# Mutating an antibody against a VOC family protein

A loop phenylalanine, set between a proline and a glycine, is the most distinctive residue of this site on a VOC family protein from Parasphingorhabdus. The site also takes in a glutamate-rich helix, and the binder is an antibody Fv with chains VH and VL.

Target sequence: MITGLHHVQLAMPEAGEEQAREFYSELLDIPERTKPATLQANGGCWFEKEQVRVHLGIERDFRPAKKAHPAFQASDFHNLMEKLKNAGYRIQSAEPVDHHSRFFVNDPFGNRIEFINAESEF

Starting design: VH: EVQLVQSGAEVKKPGASVKVSCKASGYTSYGQSIHWVRQAPGQGLEWIGGINPSYGTEFYRRKFQGRVTMTADTSTSTVYMELSSLRSEDTAVYYCARLDLRQRKFEYWGQGTLVTVSS VL: DVQVTQSPSSLSASVGDRVTITCRSSESVQNRRGRNYFSWYLHKPGKAPQLLIYEASKRASGVPDRFSGSGSGTDFTLTISSLQPEDFATYYCQQNRFNRATFGQGTKVEIK

The two are predicted to dock like this:
């Protein structure tokens, strides 16, 4: 039986690693994990913190999906939103889900990312 | 050879909108975006925002969010900046510039577009 | 918001003078790998800005070697070792860490 989500694989264009580090590690505070040596030739970056695992793989002819996206639960939700605004990202608000506020941001490559307030609004 | 050619000067009344174009004669690829920087009379340079035409990713200075929209038409290699709810302090020369995202430099600039907002 | 403070706001100089302009960023522009996203531009009335220095110390293509940049983190310096007639202009520093830019207020270099 499936017991959980192990990781999310996203894609980016060639040479996108520094932009991925800025967004996922510096802004989202998900530390980069060094890939196993046997996988380093593929390029890309892994970002892992506790149960949160986000992998960015290089995709030739990369194009971002317009609808498909991961959703992250966020603590300190309003501070995260302000941090992203201050870094220049456009925040797209959306209707709450199950009494949890949420917003969307596109990462540097155009990948759509959802953030859901871990705390219930009521 | 990269050239950025902007649309001509505009005169607008307060409350109106202006749409300025920037046509690139080179190609937009991954790692490059078109940004807008303005200079009001007697003032310094002020960054407004940018767009990556290939991915449609947009970035805006916080003070302009809600008043500025950037779009791209890749078939004509043209980027547009629309600024709404114009005020007299929006009178400025508006430049487009191409940003190399890897080196974070504005190496290529348009010639500038004067937008005058007066009642 | 990252603020960039540039000084002096203006200066008078003669051809051949050494000119130094400084900038301070309210936040570090250095990424975790040691790269400084900091640039210097020259701007003359009626012309588009011209890139001089990027990544704190690298000269843009075609920029004479009398222009040099230095500094890291929050403090940066542009030096013109021997001012030429074409160098009388307004100079701007700029941080560009993350996906946004902040310009300094400018330094007007005028002929004495």
């Amino acid at each position: 039986m499936i017991t959980g989500l192990h990781h999310v694989q996203l894609a980016m264009p060639e040479a996108g690693e520094e932009q991925a580090r800025e967004f996922y590690s510096e802004l989202l505070d998900i530390p980069e994990r060094t890939k196993p040596a046997t996988l380093q030739a593929n390029g890309g970056c892994w970002f892992e913190k506790e149960q949160v695992r986000v992998h960015l793989g290089i995709e030739r002819d990369f194009r971002p999906a317009k609808k498909a996206h991961p959703a992250f639960q966020a603590s300190d939700f309003h501070n995260l939103m302000e941090k992203l605004k201050n870094a220049g990202y456009r925040i797209q608000s959306a209707e709450p889900v199950d009494h949890h506020s949420r917003f969307f941001v596109n990462d540097p490559f155009g990948n759509r990312i959802e953030f859901i307030n871990a705390e219930s609004e009521f | 050879e990269v050239q950025l050619v902007q649309s001509g000067a505009e005169v607008k009344k307060p409350g109106a909108s202006v749409k300025v174009s920037c046509k690139a004669s080179g190609y937009t690829s991954y790692g490059q975006s078109i940004h807008w920087v303005r200079q009001a009379p007697g003032q310094g340079l002020e960054w407004i925002g940018g767009i990556n035409p290939s991915y449609g990713t947009e970035f805006y200075r916080r003070k302009f969010q809600g008043r500025v929209t950037m779009t791209a038409d890749t078939s004509t290699s043209t980027v547009y900046m629309e600024l709404s709810s114009l005020r007299s302090e929006d009178t400025a020369v508006y430049y487009c510039a191409r940003l190399d995202l890897r080196q974070r430099k504005f190496e290529y600039w348009g010639q500038g577009t004067l937008v005058t907002v007066s009642s | 918001d990252v603020q960039v403070t540039q000084s002096p706001s203006s200066l008078s100089a003669s051809v051949g003078d050494r000119v130094t302009i400084t900038c301070r960023s309210s936040e570090s522009v250095q990424n975790r790998r040691g790269r400084n996203y900091f640039s210097w531009y020259l701007h003359k009335p009626g012309k588009a800005p011209q890139l001089l220095i990027y990544e704190a110390s690298k000269r843009a293509s075609g920029v004479p070697d009398r222009f040099s940049g230095s500094g890291s983190g929050t403090d940066f310096t542009l030096t013109i070792s021997s001012l030429q007639p074409e160098d009388f202009a307004t100079y701007y520093c700029q941080q560009n860490r993350f996906n946004r830019a902040t310009f300094g207020q400018g330094t007007k270099v005028e002929i004495k």

All structures and outcomes here are computed predictions, with no experiment to confirm them. Numbering runs sequentially along each chain, not by an antibody scheme.

At the start, VH Tyr55 rests against that phenylalanine, target Phe109, while arginines from both chains pair with target Glu18, Glu22 and Glu26. Each trial mutates the baseline, the best design so far.

## Trial 1: VL Phe98→Tyr

VL Phe98→Tyr is predicted to be neutral and is not kept. This CDR-L3 ring still lies against target Glu22 and Glu26, gaining a hydrogen bond to Glu26 but losing contact with Leu27. The two changes may cancel.

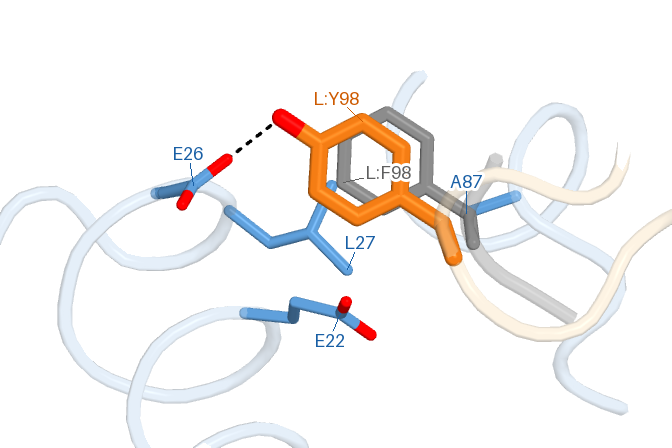
VL Phe98→Tyr, with the old side chain gray, the new one orange, and target Glu22, Glu26, Leu27 and Ala87 blue. The close-ups each come from a single predicted structure, whose polar contacts are dashed; some don't hold up in repeat predictions, and the text doesn't count them.

## Trial 2: VH Arg102→Leu and VL Phe98→Val

VH Arg102→Leu with VL Phe98→Val comes out far behind in the prediction and is discarded. The complex cannot be placed reliably. Arg102 in CDR-H3 only grazes target Ala15, so losing the Phe98 ring from the target helix is a plausible cause, though unproven.

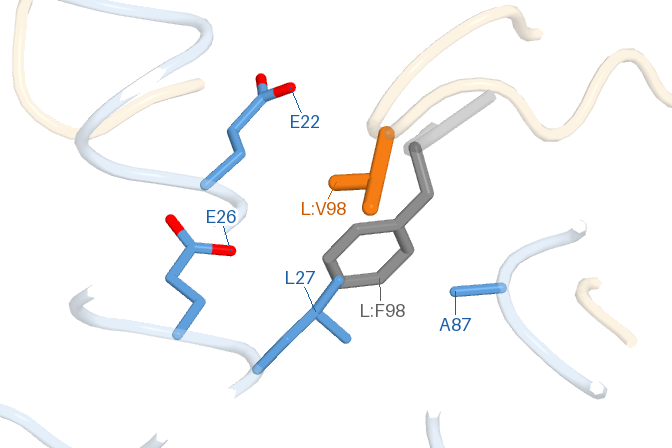
VL Phe98→Val beside target Glu22, Glu26, Leu27 and Ala87.

## Trial 3: VH Glu58→Trp and VL Asn31→Arg

VH Glu58→Trp with VL Asn31→Arg is expected to reduce affinity sharply, and the baseline stands. There, Glu58 in CDR-H2 forms a salt bridge with target Arg90, and Asn31 in CDR-L1 hydrogen-bonds to target Glu18. Tryptophan lacks the charge and arginine may be too long, but no dependable structure emerges to show which matters.

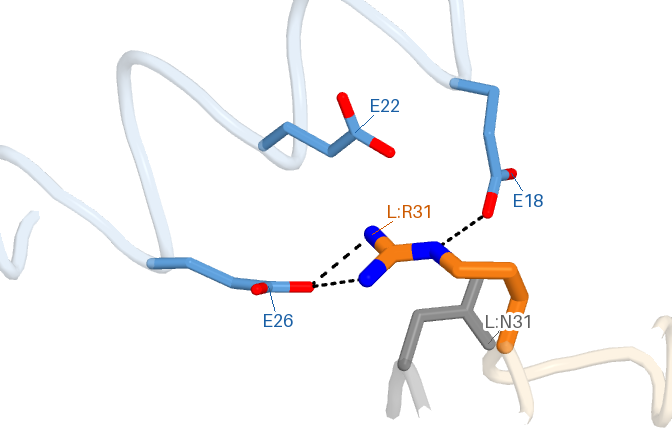
VL Asn31→Arg near target Glu18, Glu22 and Glu26.

## Trial 4: VH Thr57→Val

VH Thr57→Val leaves the prediction about level and is not adopted. This CDR-H2 position trades a hydrogen bond to the target Gly110 backbone for faint contact along Asp107 to Gly110. Valine has threonine's shape without its hydroxyl, so that bond seems dispensable.

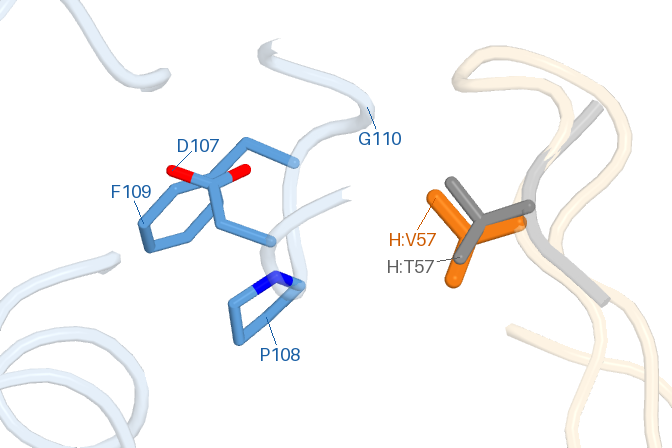
VH Thr57→Val beside target Asp107, Pro108, Phe109 and Gly110.

## Trial 5: VH Ser54→Tyr and VL Asn99→Met

With VH Ser54→Tyr and VL Asn99→Met, the modelled interface improves, and both join the baseline. In CDR-H2, Tyr54 reaches target Arg63, where serine has no lasting contact. In CDR-L3, Met99 firms up a slight touch on target Tyr89 and makes a backbone-to-backbone hydrogen bond with target Ala87. Either larger side chain could supply the benefit.

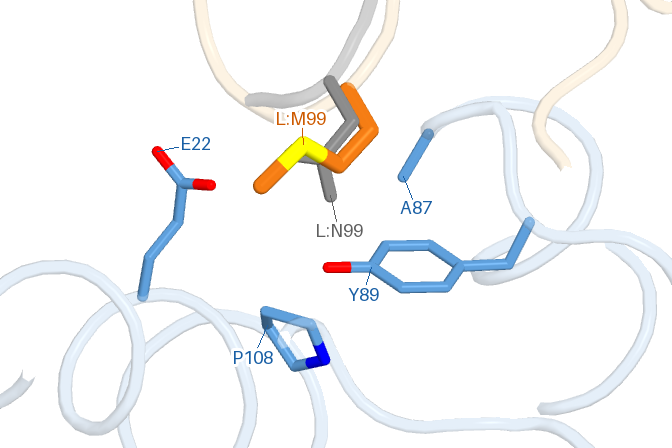
VL Asn99→Met with target Glu22, Ala87, Tyr89 and Pro108.

## Trial 6: VH Thr57→Val and VL Phe98→Tyr

VH Thr57→Val with VL Phe98→Tyr comes out ahead in the prediction, and both are carried forward. Val57 again gives up the bond to target Gly110, Tyr98 keeps phenylalanine's contacts, and the VL Arg32 backbone gains a hydrogen bond to target Glu26. Each mutation alone is neutral in the starting design, so the gain may depend on their pairing or on the changed baseline.

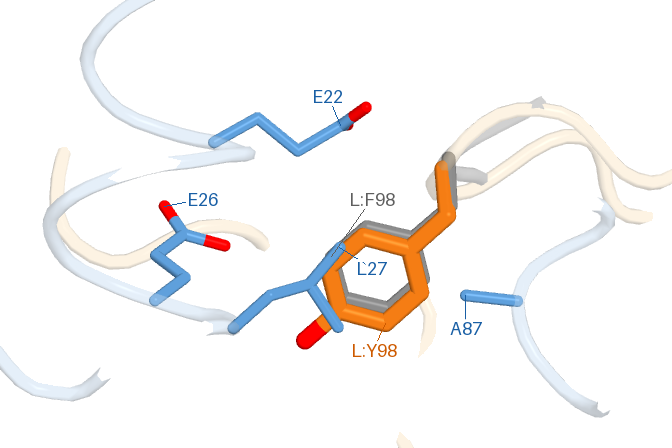
VL Phe98→Tyr among target Glu22, Glu26, Leu27 and Ala87.

## Trial 7: VH Gln32→Tyr

VH Gln32→Tyr is predicted to be beneficial and is kept. Neither residue at this CDR-H1 position touches the target consistently, so the contacts do not explain the gain.

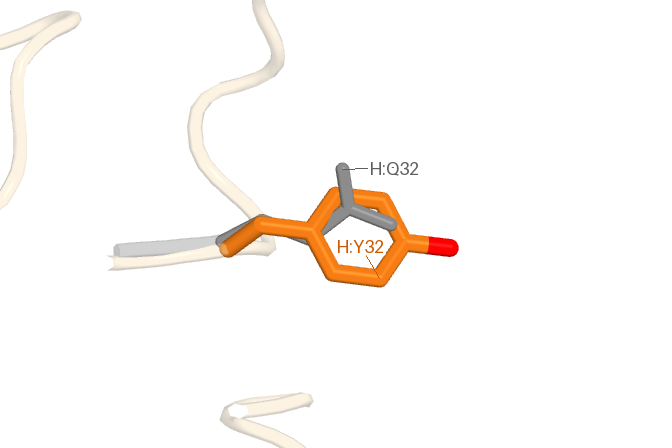
VH Gln32→Tyr, with no target residue close enough to draw.

## Trial 8: VH Val57→His

VH Val57→His is predicted to be strongly deleterious, so valine stays. In the current baseline it sits against target Asn106, whereas histidine yields no trustworthy arrangement. Since threonine and valine are both tolerated, the ring may be too bulky.

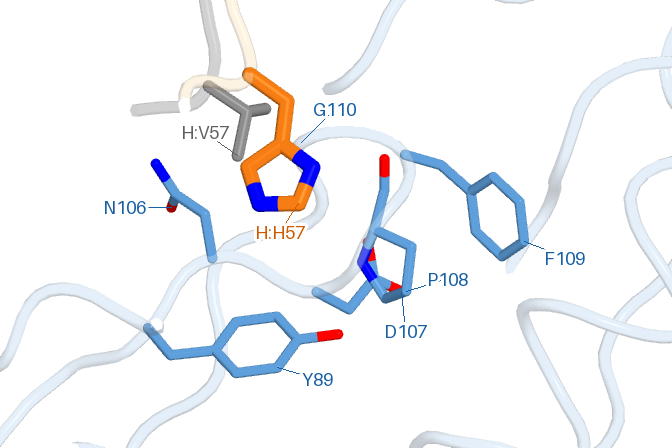
VH Val57→His with target Tyr89 and Asn106 through Gly110.

## Trial 9: VH Tyr54→Ser

With VH Tyr54→Ser, the modelled interface deteriorates greatly, and tyrosine is retained. Serine loses both the packing and a backbone hydrogen bond with target Arg63, and the salt bridge from VH Glu58 to target Arg90 also goes. This reversion isolates part of trial 5 and suggests that Tyr54 helps seat the whole CDR-H2 loop.

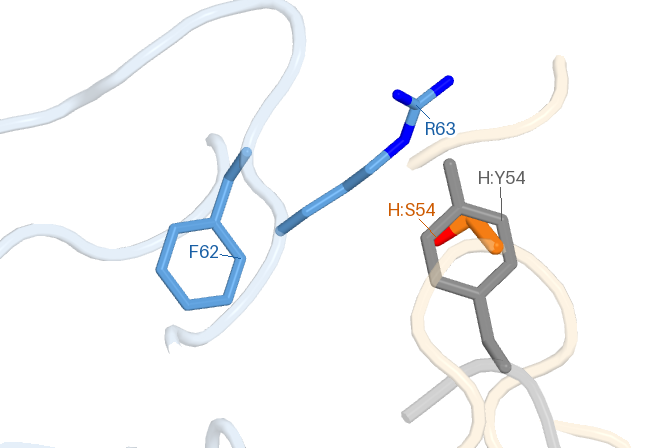
VH Tyr54→Ser beside target Phe62 and Arg63.

## Trial 10: VH Tyr54→Gln and VH Tyr55→Glu

VH Tyr54→Gln with VH Tyr55→Glu falls far behind in the prediction and is dropped. The mutant's placement is uncertain, but baseline Tyr55 covers target Pro13, Phe62, Pro64 and Phe109. A charge probably suits this nonpolar patch poorly, although losing Tyr54 could be enough alone.

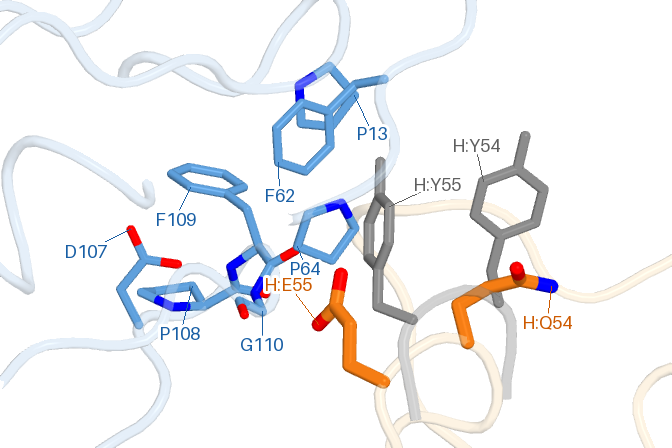
VH Tyr54→Gln and Tyr55→Glu near target Pro13, Phe62, Pro64 and Phe109.

## Trial 11: VH Phe59→Asn and VL Met99→Ser

A large loss of affinity is expected from VH Phe59→Asn with VL Met99→Ser, and neither is kept. In the baseline, both Met99 and Phe59 of CDR-H2 lean on target Tyr89. Small polar replacements probably leave that ring uncovered, but the complex is too uncertain to confirm this.

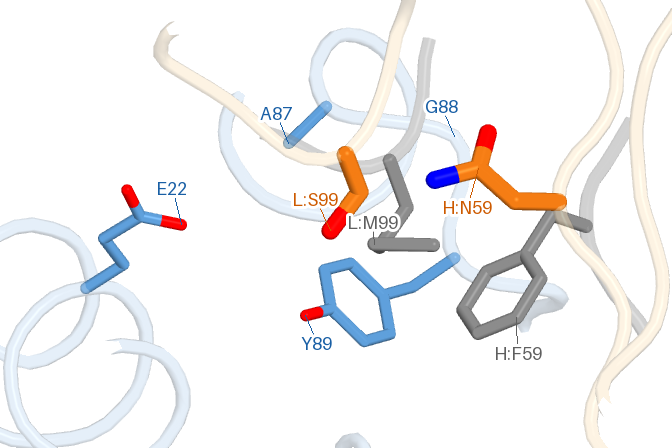
VH Phe59→Asn and VL Met99→Ser with target Glu22, Ala87, Gly88 and Tyr89.

## Trial 12: VL Asn96→Ser

VL Asn96→Ser is expected to enhance affinity and enters the baseline. Neither side chain holds a contact with the target, leaving the gain unexplained. An effect on the shape of its loop, CDR-L3, is possible.

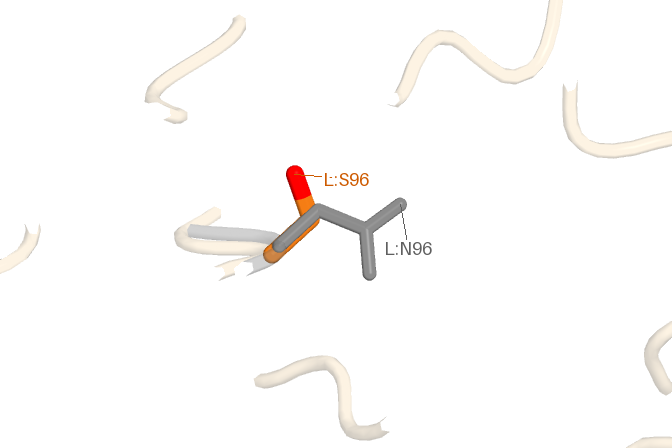
VL Asn96→Ser, with no target residue near enough to show.

## Trial 13: VH Tyr55→Ile and VL Arg33→Tyr

Together, VH Tyr55→Ile and VL Arg33→Tyr are predicted to be highly deleterious and are set aside. Ile55 keeps target Pro64 and Phe109 but misses Pro13 and Phe62. Tyr33 in CDR-L1 hydrogen-bonds to target Glu32 and gives up the salt bridge to target Glu18, which VL Arg35 takes over. Reduced packing and rearranged charges may both contribute.

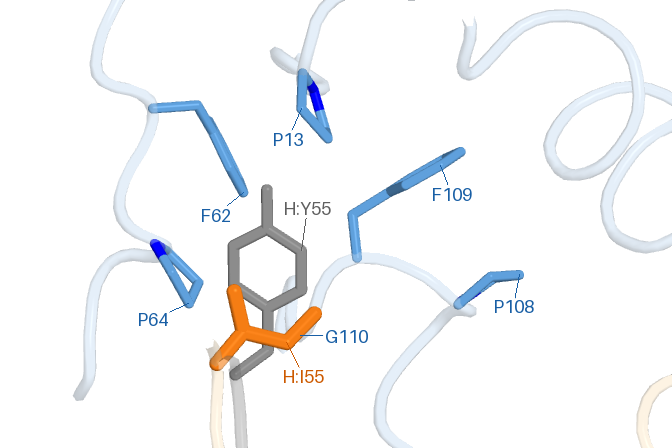
VH Tyr55→Ile beside target Pro13, Phe62, Pro64 and Phe109.

## Trial 14: VH Tyr55→Met and VL Arg33→Asn

VH Tyr55→Met with VL Arg33→Asn comes out behind in the prediction, leaving the baseline unchanged. Met55 covers the nonpolar patch except for target Pro64, and Asn33 replaces the salt bridge to target Glu18 with a hydrogen bond. Preserving more of the original contacts may explain why the setback is smaller than in trial 13.

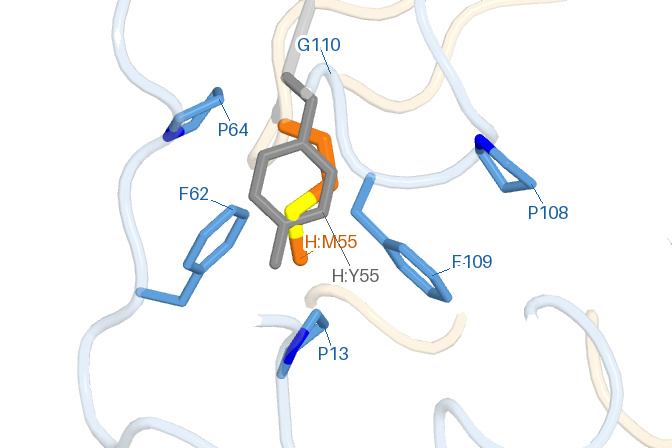
VH Tyr55→Met beside target Pro13, Phe62, Pro64 and Phe109.

## Trial 15: VH Tyr55→Phe and VH Leu101→Asn

With VH Tyr55→Phe and VH Leu101→Asn, the modelled interface improves, and the pair is adopted. Phe55 covers the whole nonpolar patch, while Asn101 in CDR-H3 only brushes target Gln19, as leucine does. VL Met99 loses its packing on target Tyr89. Shedding a hydroxyl beside nonpolar residues could help, but the contacts single out neither mutation.

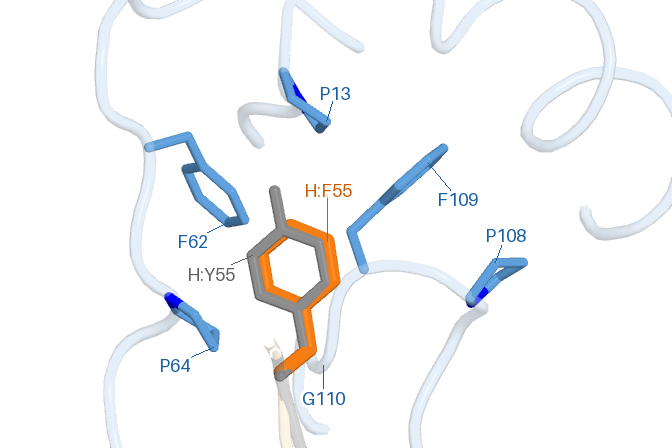
VH Tyr55→Phe beside target Pro13, Phe62, Pro64 and Phe109.

## Trial 16: VH Asn101→Phe

VH Asn101→Phe is expected to reduce affinity, so asparagine stays. The ring settles against target Gln19, and VL Met99 regains target Tyr89. These contacts do not account for the loss, a reminder that extra packing need not improve a prediction.

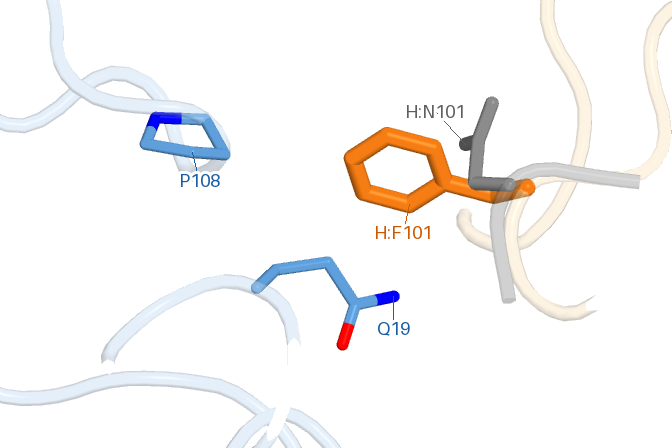
VH Asn101→Phe with target Gln19 and Pro108.

## Trial 17: VH Arg104→Asn and VL Arg32→Lys

After VH Arg104→Asn and VL Arg32→Lys, the modelled interface deteriorates, and both are discarded. Asn104 in CDR-H3 loses the salt bridge to target Glu22. Lys32 in CDR-L1 still holds target Glu26 but, despite its charge, loses the salt bridge to Asp29 and the hydrogen bond to the Ser25 backbone. Either mutation could be responsible.

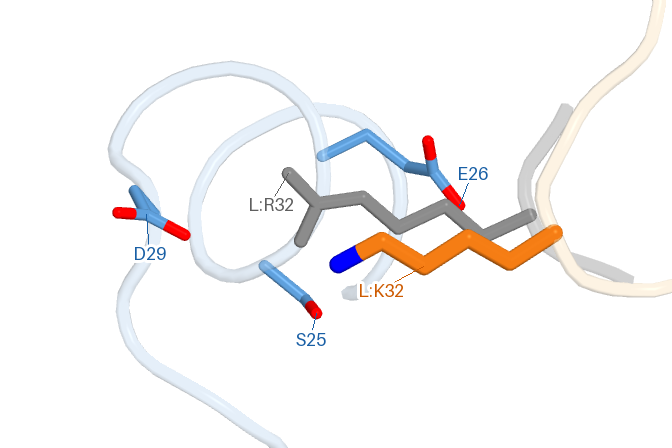
VL Arg32→Lys with target Ser25, Glu26 and Asp29.

## The resulting design

The design from trial 15 is the best overall, far ahead of the start in the prediction and with a confidently modelled interface. It carries VH Gln32→Tyr, Ser54→Tyr, Tyr55→Phe, Thr57→Val and Leu101→Asn, plus VL Asn96→Ser, Phe98→Tyr and Asn99→Met.

Final design: VH: EVQLVQSGAEVKKPGASVKVSCKASGYTSYGYSIHWVRQAPGQGLEWIGGINPYFGVEFYRRKFQGRVTMTADTSTSTVYMELSSLRSEDTAVYYCARLDNRQRKFEYWGQGTLVTVSS VL: DVQVTQSPSSLSASVGDRVTITCRSSESVQNRRGRNYFSWYLHKPGKAPQLLIYEASKRASGVPDRFSGSGSGTDFTLTISSLQPEDFATYYCQQSRYMRATFGQGTKVEIK

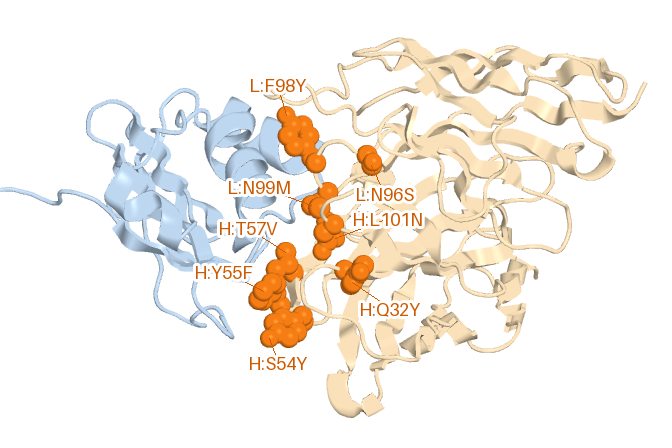
The whole final complex, with the target pale blue, the binder pale orange and side chains that differ from the start as orange spheres.

## What this target wants from a binder

The predictions favor an aromatic CDR-H2: VH Tyr54 on target Arg63, VH Phe55 over the nonpolar patch around target Phe109, and VH Phe59 on target Gly88 and Tyr89, with a compact valine or threonine at VH 57. Of these rings, only Tyr54 is tested alone.

Along the acidic helix, the favored designs keep VL Arg33, VH Arg104, VL Arg97 and VL Arg32 opposite target Glu18, Glu22, Glu26 and nearby Asp29, respectively, with an aromatic ring at VL 98. Elsewhere, VH Glu58 and Arg62 pair with target Arg90 and Glu82. VH Tyr32 and VL Ser96 are favored without lasting target contact.

The predictions argue against serine at VH 54, histidine at VH 57 and phenylalanine at VH 101. Less certainly, because the mutations come in pairs, they also disfavor giving up salt bridges or replacing interface rings with nonaromatic side chains.